The binder covers a mixed surface on a DUF4143 domain-containing protein from Syntrophomonadaceae: helices with exposed hydrophobic side chains, neighboring strands, and loops bearing prolines and charged residues.

Target: MERDVRTLAQVGDQLKFIKFMTAMASRTAQMLNLSAVARETGISVPTADRWLSILISSNIVHLLPPYYTNITKRMVKTPKLYFLDTGLAAYLTKWNTPQVVEAGAMAGAFFETFVVAEILKSYYNNGILEPALYYYRDKDTNEIDILIEQDGTIYPVEIKKTANPGKEHIATFSVLEKLKSVKVGTGGVVCLYDKLVPIKDKNVIIPVTWL

Starting nanobody: QVQLVESGGGLVQAGGSLRLSCAVSGRTRQLQFIGWFRQAPGKEREFVAGIYLYDGDTYVADSAKGRFTISRDNAKNSVYLQMDSLKPEDTALYYCAAAFVIPESQVRRAEYIRYWGQGTQVTVSS

Computed backbone of the complex, before any changes:
Amino acid sequence: MERDVRTLAQVGDQLKFIKFMTAMASRTAQMLNLSAVARETGISVPTADRWLSILISSNIVHLLPPYYTNITKRMVKTPKLYFLDTGLAAYLTKWNTPQVVEAGAMAGAFFETFVVAEILKSYYNNGILEPALYYYRDKDTNEIDILIEQDGTIYPVEIKKTANPGKEHIATFSVLEKLKSVKVGTGGVVCLYDKLVPIKDKNVIIPVTWL
Amino acid sequence: QVQLVESGGGLVQAGGSLRLSCAVSGRTRQLQFIGWFRQAPGKEREFVAGIYLYDGDTYVADSAKGRFTISRDNAKNSVYLQMDSLKPEDTALYYCAAAFVIPESQVRRAEYIRYWGQGTQVTVSS
Repeated sequence: MERDVRTLAQVGDQLKFIKFMTAMASRTAQMLNLSAVARETGISVPTADRWLSILISSNIVHLLPPYYTNITKRMVKTPKLYFLDTGLAAYLTKWNTPQVVEAGAMAGAFFETFVVAEILKSYYNNGILEPALYYYRDKDTNEIDILIEQDGTIYPVEIKKTANPGKEHIATFSVLEKLKSVKVGTGGVVCLYDKLVPIKDKNVIIPVTWL
Repeated sequence: QVQLVESGGGLVQAGGSLRLSCAVSGRTRQLQFIGWFRQAPGKEREFVAGIYLYDGDTYVADSAKGRFTISRDNAKNSVYLQMDSLKPEDTALYYCAAAFVIPESQVRRAEYIRYWGQGTQVTVSS
């Protein structure tokens, strides 16, 4: 009696959890709105928070915090969500997109997620479990995909699914010159071009295959 | 996993001060919020103070405003609650609390807290 009722309830919870995972996967490389995910899944916000904590603890999800500065203060308080298992993300999102227009934004989101996952794995393989990684976004909508902080220096990284990188892909790095309390180091663009080459001054093109 | 270890509780006379410490370990860079809740005997757990880790904004309960200050030390992965002008009604078990995601309007709500410490007792006499 109790086993049969519990089994049906467990199936219902599993279906909602799969729907939750699908909603999270579809939002990879985006700022997380947990309330919107909860509504889409048909669960309470506290339940969504509990399930998110499970995904974080299992390394399925990574929350990338914004870089805090006096300039960005009070503007951006939301982490970017990365669903690190891109194979599972692709599987889940295909089941929920019967009009399959694979938008360039979705392809770019998966590429960005792959790059972030590889950067995280590089740190983990070197025994650094809590790397100082952030994204940058200010009130003028300038955005830098990754800031790496080390020894008082920040290193900007753009991620672009292109084989034709150029100086326009690092144009936003100049906003970091406004930061008086930190040094700005060598930055780069992780992309599809196959050679490690300089772009401008201290910035470089970084082939994704070199990660 | 996030682990929270409180310290600094104890017995103090009314009007005195204590500084509570919460050492945070594990996936600390993914946390959005760290705070303090307290529970007096026979009462529900109530919010005391918290800090929003992305921008450093602090939140203090009305009962503690002007008397308690929350701060953090990123180098030590620690959050502190400086409690001044203590009153007998501040007597409670004080818990460090943490969340990966919490809307700013909900930082005072215990149901949004995922991780709790074991608590440190604060007793204010006379």

Structures and changes in binding are all computed, not measured. Numbering is sequential along each chain, not by an antibody scheme. Target residues are labeled as such; all others are the binder's. Each variant is made from the parent sequence, the best design so far.

## Variant 1: R29V, Y115N

R29 in CDR1 hydrogen-bonds to target E130 and Y134; Y115 in CDR3 grazes target S53 and S57. The binder bearing both mutations is predicted to stick far worse than the parent sequence. It cannot be placed reliably. Losing arginine's hydrogen bonds is a plausible cause.

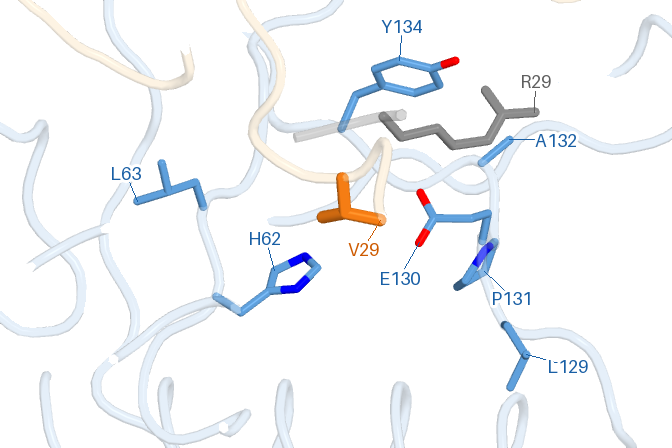
R29V laid onto the parent's pose (old side chain gray, new orange), near target E130, A132 and Y134 (blue). The close-ups each come from a single predicted structure, whose polar contacts are dashed; only those that persist from model to model count as bonds in the text.

## Variant 2: Q30I, E111D

Q30 in CDR1 rests against target H62 and L63, hydrogen-bonding to the latter's backbone; E111 in CDR3 skims target P46. Set against the parent, modelled binding is inferior. D111 stays marginal, while I30 makes only glancing contacts. Isoleucine's side chain cannot hydrogen-bond, which probably matters.

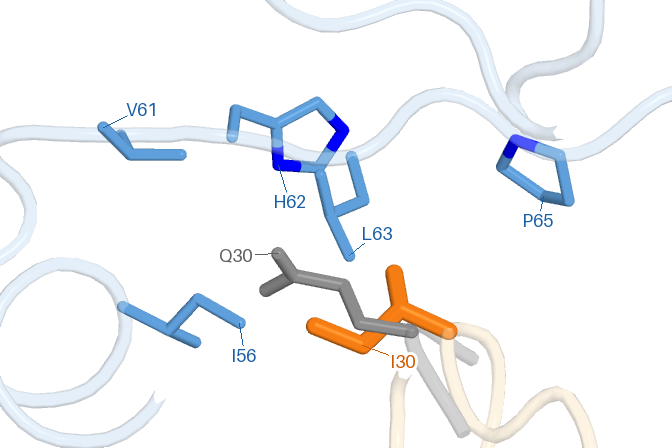
Q30I beside target H62 and L63.

## Variant 3: Y54I, E104Q

Y54 in CDR2 lies across target P65, P66, K77, T78 and P79; E104 in CDR3 salt-bridges target K77. These mutations weaken predicted binding. I54 reaches only target P66 and K77, and neutral Q104 loses the bridge. Either loss could contribute.

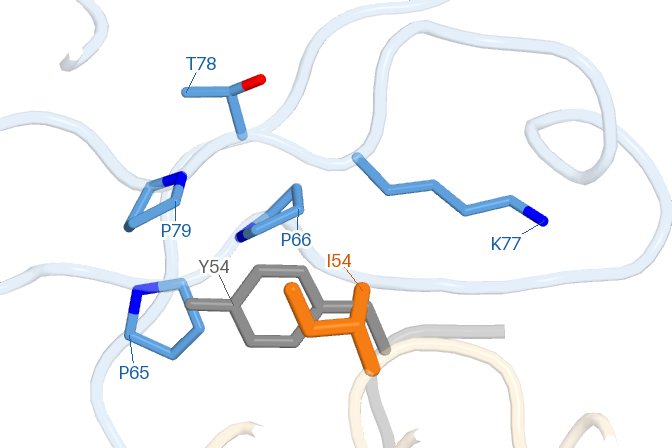
Y54I against target P65, P66 and K77.

## Variant 4: D57E, P103E

D57 in CDR2 salt-bridges target K77; P103 in CDR3 has no lasting contact. The call: predicted binding is up. The longer E57 keeps the bridge, and E103 gains a hydrogen bond to target S35. That bond may help, though neither mutation is tested alone. Both enter the parent sequence.

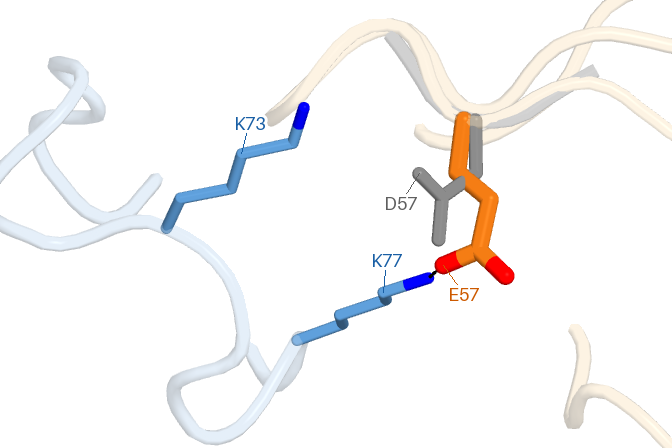
D57E near target K73 and K77.

## Variant 5: R29Q, V101D

R29 holds target E130 and Y134, while V101 in CDR3 nestles against target L34 and L52. In the model, this mutant looks like a large step backward. No dependable pose emerges. A carboxylate between leucines is probably costly, as may be losing arginine's reach.

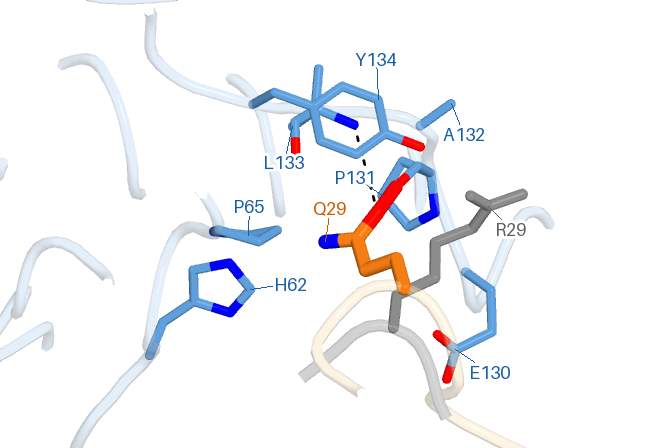
R29Q near target E130 and Y134.

## Variant 6: Q30M, Y54F

Q30 bonds to the backbone of target L63, and Y54 covers the target's proline patch. The variant is predicted to stick far worse than its parent. Its placement is uncertain. Both mutations remove hydrogen-bonding groups, but only Q30 has an identified bond to lose.

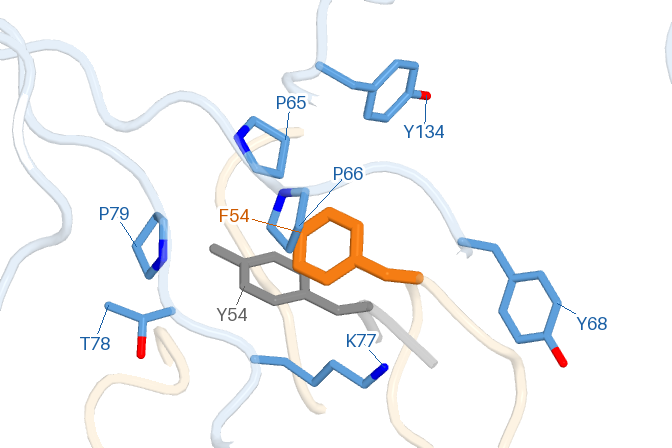
Y54F among target P65, P66 and P79.

## Variant 7: T28R, Y115S

T28 in CDR1 bonds through its backbone to target E130; Y115 brushes target S53 and S57. Computed binding proves far inferior to the parent's. No trustworthy pose results, and the old contacts do not explain so large a drop.

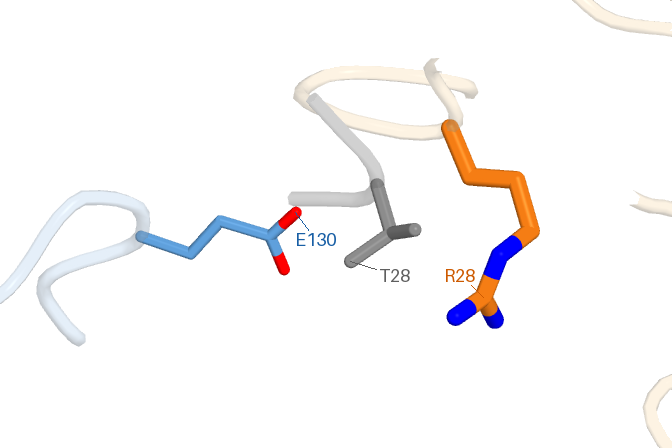
T28R beside target E130.

## Variant 8: R27W, Q30L

In CDR1, R27 hydrogen-bonds to target N59, and Q30 to the backbone of target L63. These mutations make predicted binding much weaker. The complex is poorly defined, perhaps because hydrophobic side chains replace two polar anchors.

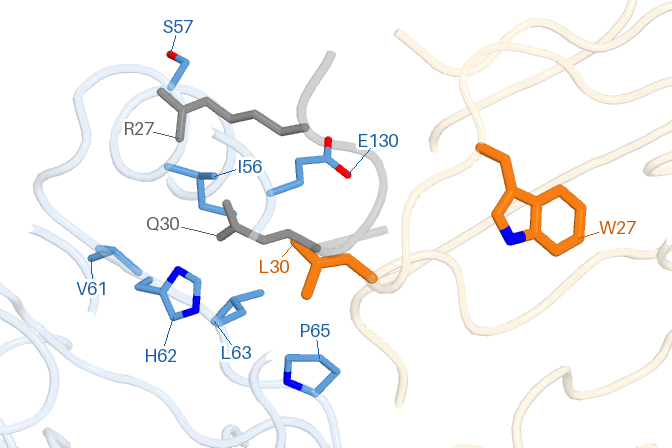
Q30L and R27W near target I56, S57 and L63.

## Variant 9: Q32W, Y52W

Q32 in CDR1 bonds to the backbone of target K77, and Y52 in CDR2 leans on that lysine. The call: modelled binding is sharply down. The new contacts cannot be read reliably, but two tryptophans may crowd this target loop.

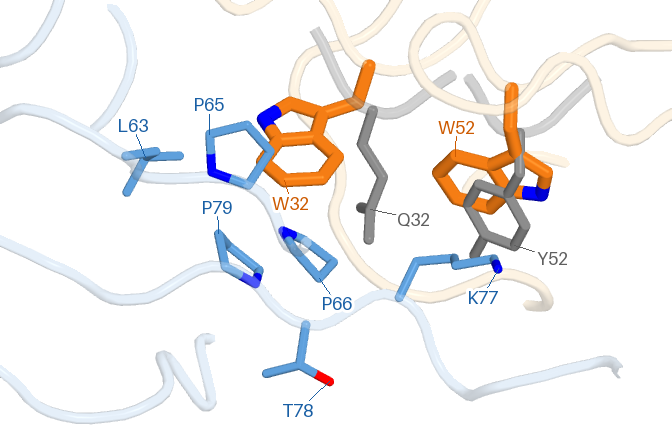
Q32W and Y52W around target K77.

## Variant 10: Q30Y, Y52R

Q30 engages target H62 and L63; Y52 touches target K77. The prediction looks like a major setback. The binder finds no convincing position. Tyrosine may fit glutamine's site poorly, and arginine may repel the target lysine.

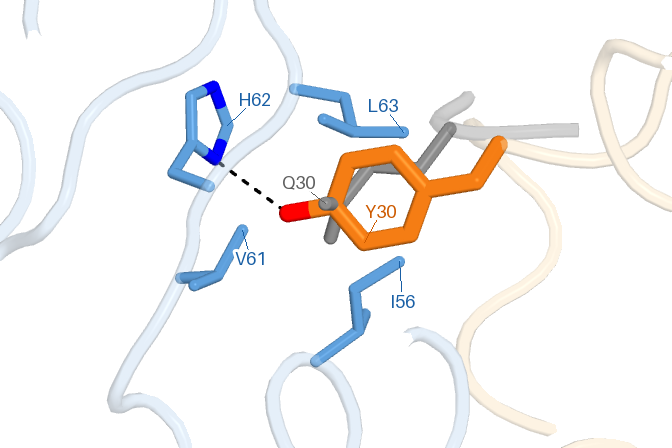
Q30Y near target H62 and L63.

## Variant 11: Y112F, R114W

In CDR3, Y112 contacts target V45 and P46; R114 engages target P46 and R50 and salt-bridges target D49. This binder is expected to stick worse than the parent. F112 keeps its contacts, while W114 hydrogen-bonds to target D49 and meets target S53 and I56. The pose shifts, adding hydrophobic contacts but breaking bonds from R29 and Q30, apparently a poor trade.

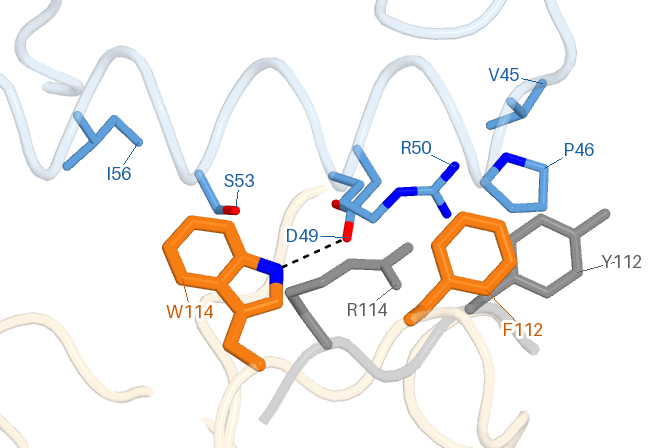
R114W and Y112F along target V45, D49 and S53.

## Variant 12: Y52W, Y115S

Y52 sits against target K77, and Y115 lightly meets target S53 and S57. Compared with the parent, predicted binding is far inferior. The pose is unresolved. Each mutation also appears in an earlier steep loss, so either may be responsible.

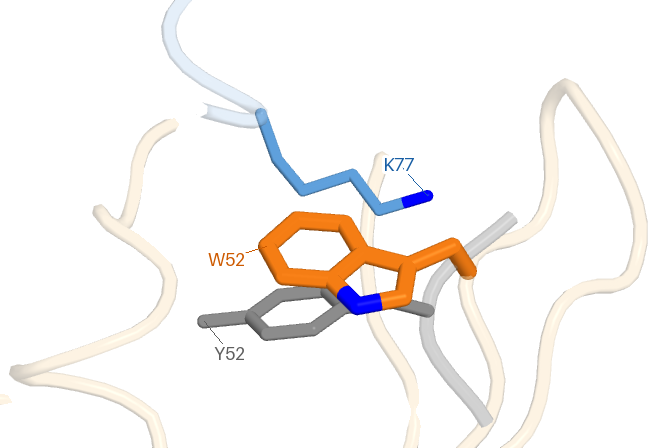
Y52W beside target K77.

## Variant 13: R27Y, R29S

R27 bonds to target N59; R29 spans target E130, A132 and Y134. The pair lowers computed binding. Y27 picks up target I56, S57 and E130, but S29 keeps only its backbone bond to target E130. Serine is probably too short to replace arginine.

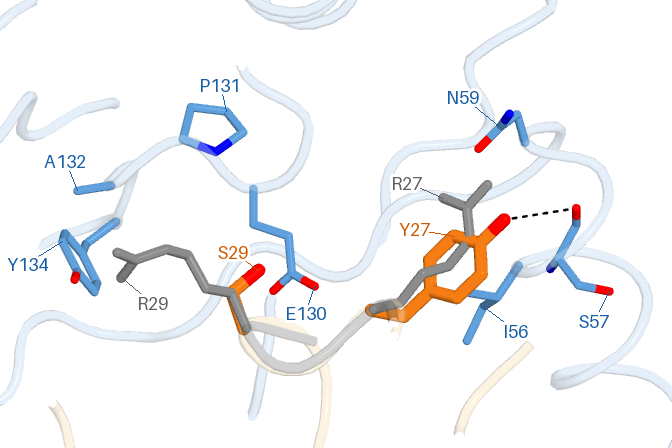
R29S and R27Y near target S57, N59 and E130.

## Variant 14: G26S, Y54N

G26 in CDR1 grazes target E130, while Y54 spreads over the target prolines. The call: predicted binding is down. S26 remains peripheral, and N54 exchanges broad packing for a hydrogen bond to the backbone of target P66. New CDR3 bonds to target D49 seemingly cannot make up for the missing ring.

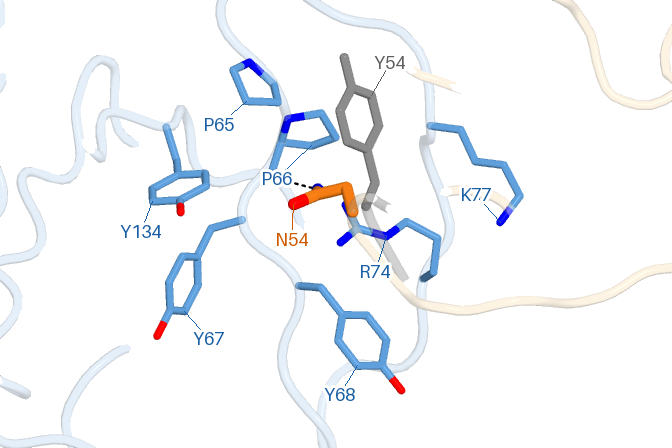
Y54N near target P65, P66 and K77.

## Variant 15: Y52G, A99V

Y52 rests on target K77; A99 in CDR3 has no persistent partner. In the model, this mutant looks like an improvement. G52 loses contact, V99 just reaches target D49, and R114 loses its bonds to target P46 and D49. These contacts do not explain the gain, though less bulk at position 52 might let neighbors settle. Both mutations join the parent sequence.

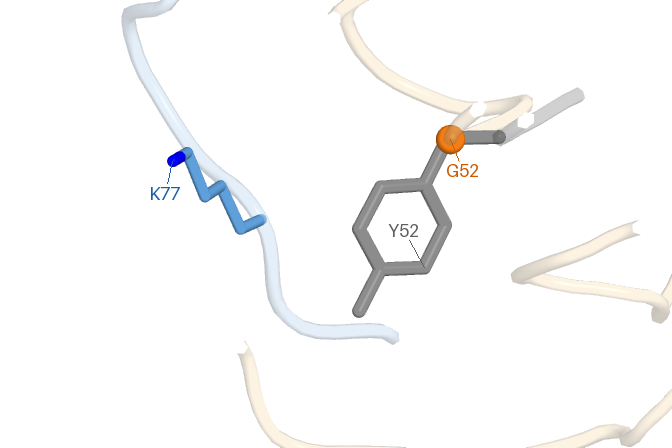
Y52G beside target K77.

## Variant 16: Q30M, Y54W

Q30 contacts target H62 and L63, and Y54 covers the proline patch. The binder is predicted to stick far worse than its new parent. W54 keeps that patch and adds target Y68, but D55 loses its backbone bond to that residue. M30 touches target I56 and L63 without a hydrogen bond. Extra hydrophobic contact apparently cannot replace these bonds.

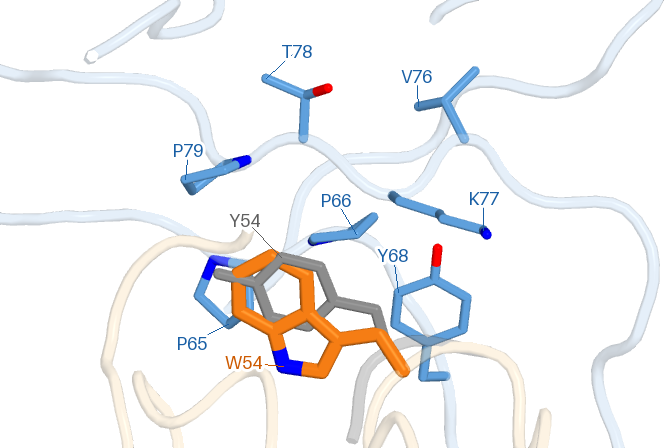
Y54W against target P66, Y68 and K77.

## Variant 17: Y54I, E104S

Y54 lies over target K77 and nearby prolines; E104 pairs with that lysine's charge. Against the parent, modelled binding is far inferior. No reliable complex appears. As in variant 3, removing ring and charge together probably loosens the hold on this loop.

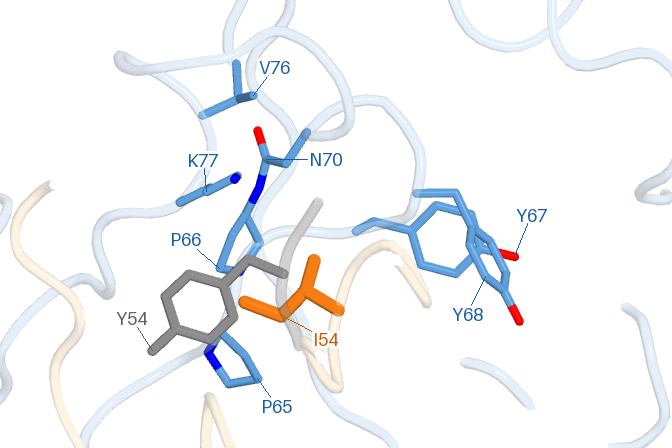
Y54I near target P66, Y68 and K77.

## Variant 18: L53T, Y112G

L53 in CDR2 makes no sustained contact; Y112 leans on target V45. The mutations reduce predicted binding. Neither new residue holds the target, and Y54 slips off target T78. Lost packing or altered loop shape could be the cause.

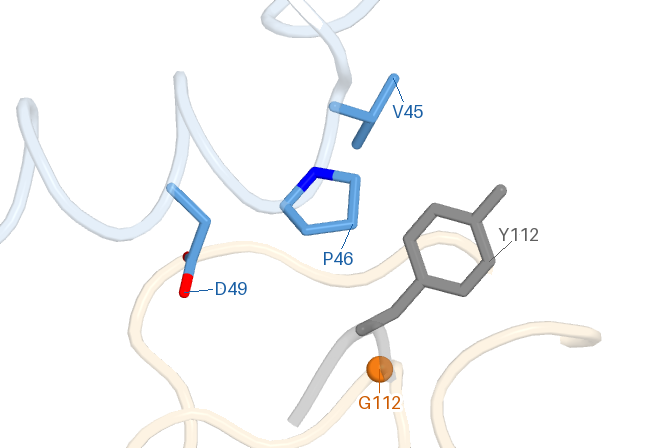
Y112G near target V45 and P46.

## The resulting design

Variant 15 is the overall best, carrying Y52G, D57E, A99V and P103E. Its predicted binding is far better than the starting design's, with moderate confidence in the modelled interface.

Final sequence: QVQLVESGGGLVQAGGSLRLSCAVSGRTRQLQFIGWFRQAPGKEREFVAGIGLYDGETYVADSAKGRFTISRDNAKNSVYLQMDSLKPEDTALYYCAAVFVIEESQVRRAEYIRYWGQGTQVTVSS

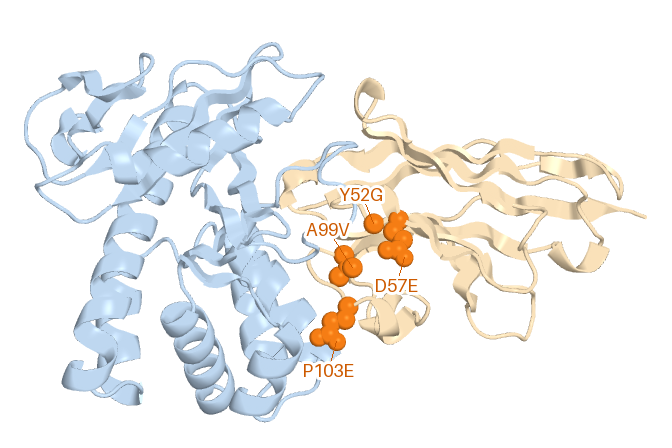
The final complex, target pale blue and binder pale orange, with mutated side chains as orange spheres.

## What this target wants

The predictions favor a polar CDR1: R27 for target N59, a long R29 for target E130 and Y134, and glutamines at 30 and 32 for the target backbone. They favor tyrosine at 54 over the target prolines, and acids at 55, 57 and 104 around target K77, with glycine tolerated at 52. In CDR3, hydrophobic F100, V101 and Y112 cover the target helices, while E103 bonds to target S35.

The models argue against hydrophobic replacements at 30, shortening R29, replacing Y54, tryptophan or arginine at 52, and charge at 101. Small polar residues at 115 also accompany large losses, despite that position's slight contact. Because every variant pairs two mutations, each single-position preference remains an inference.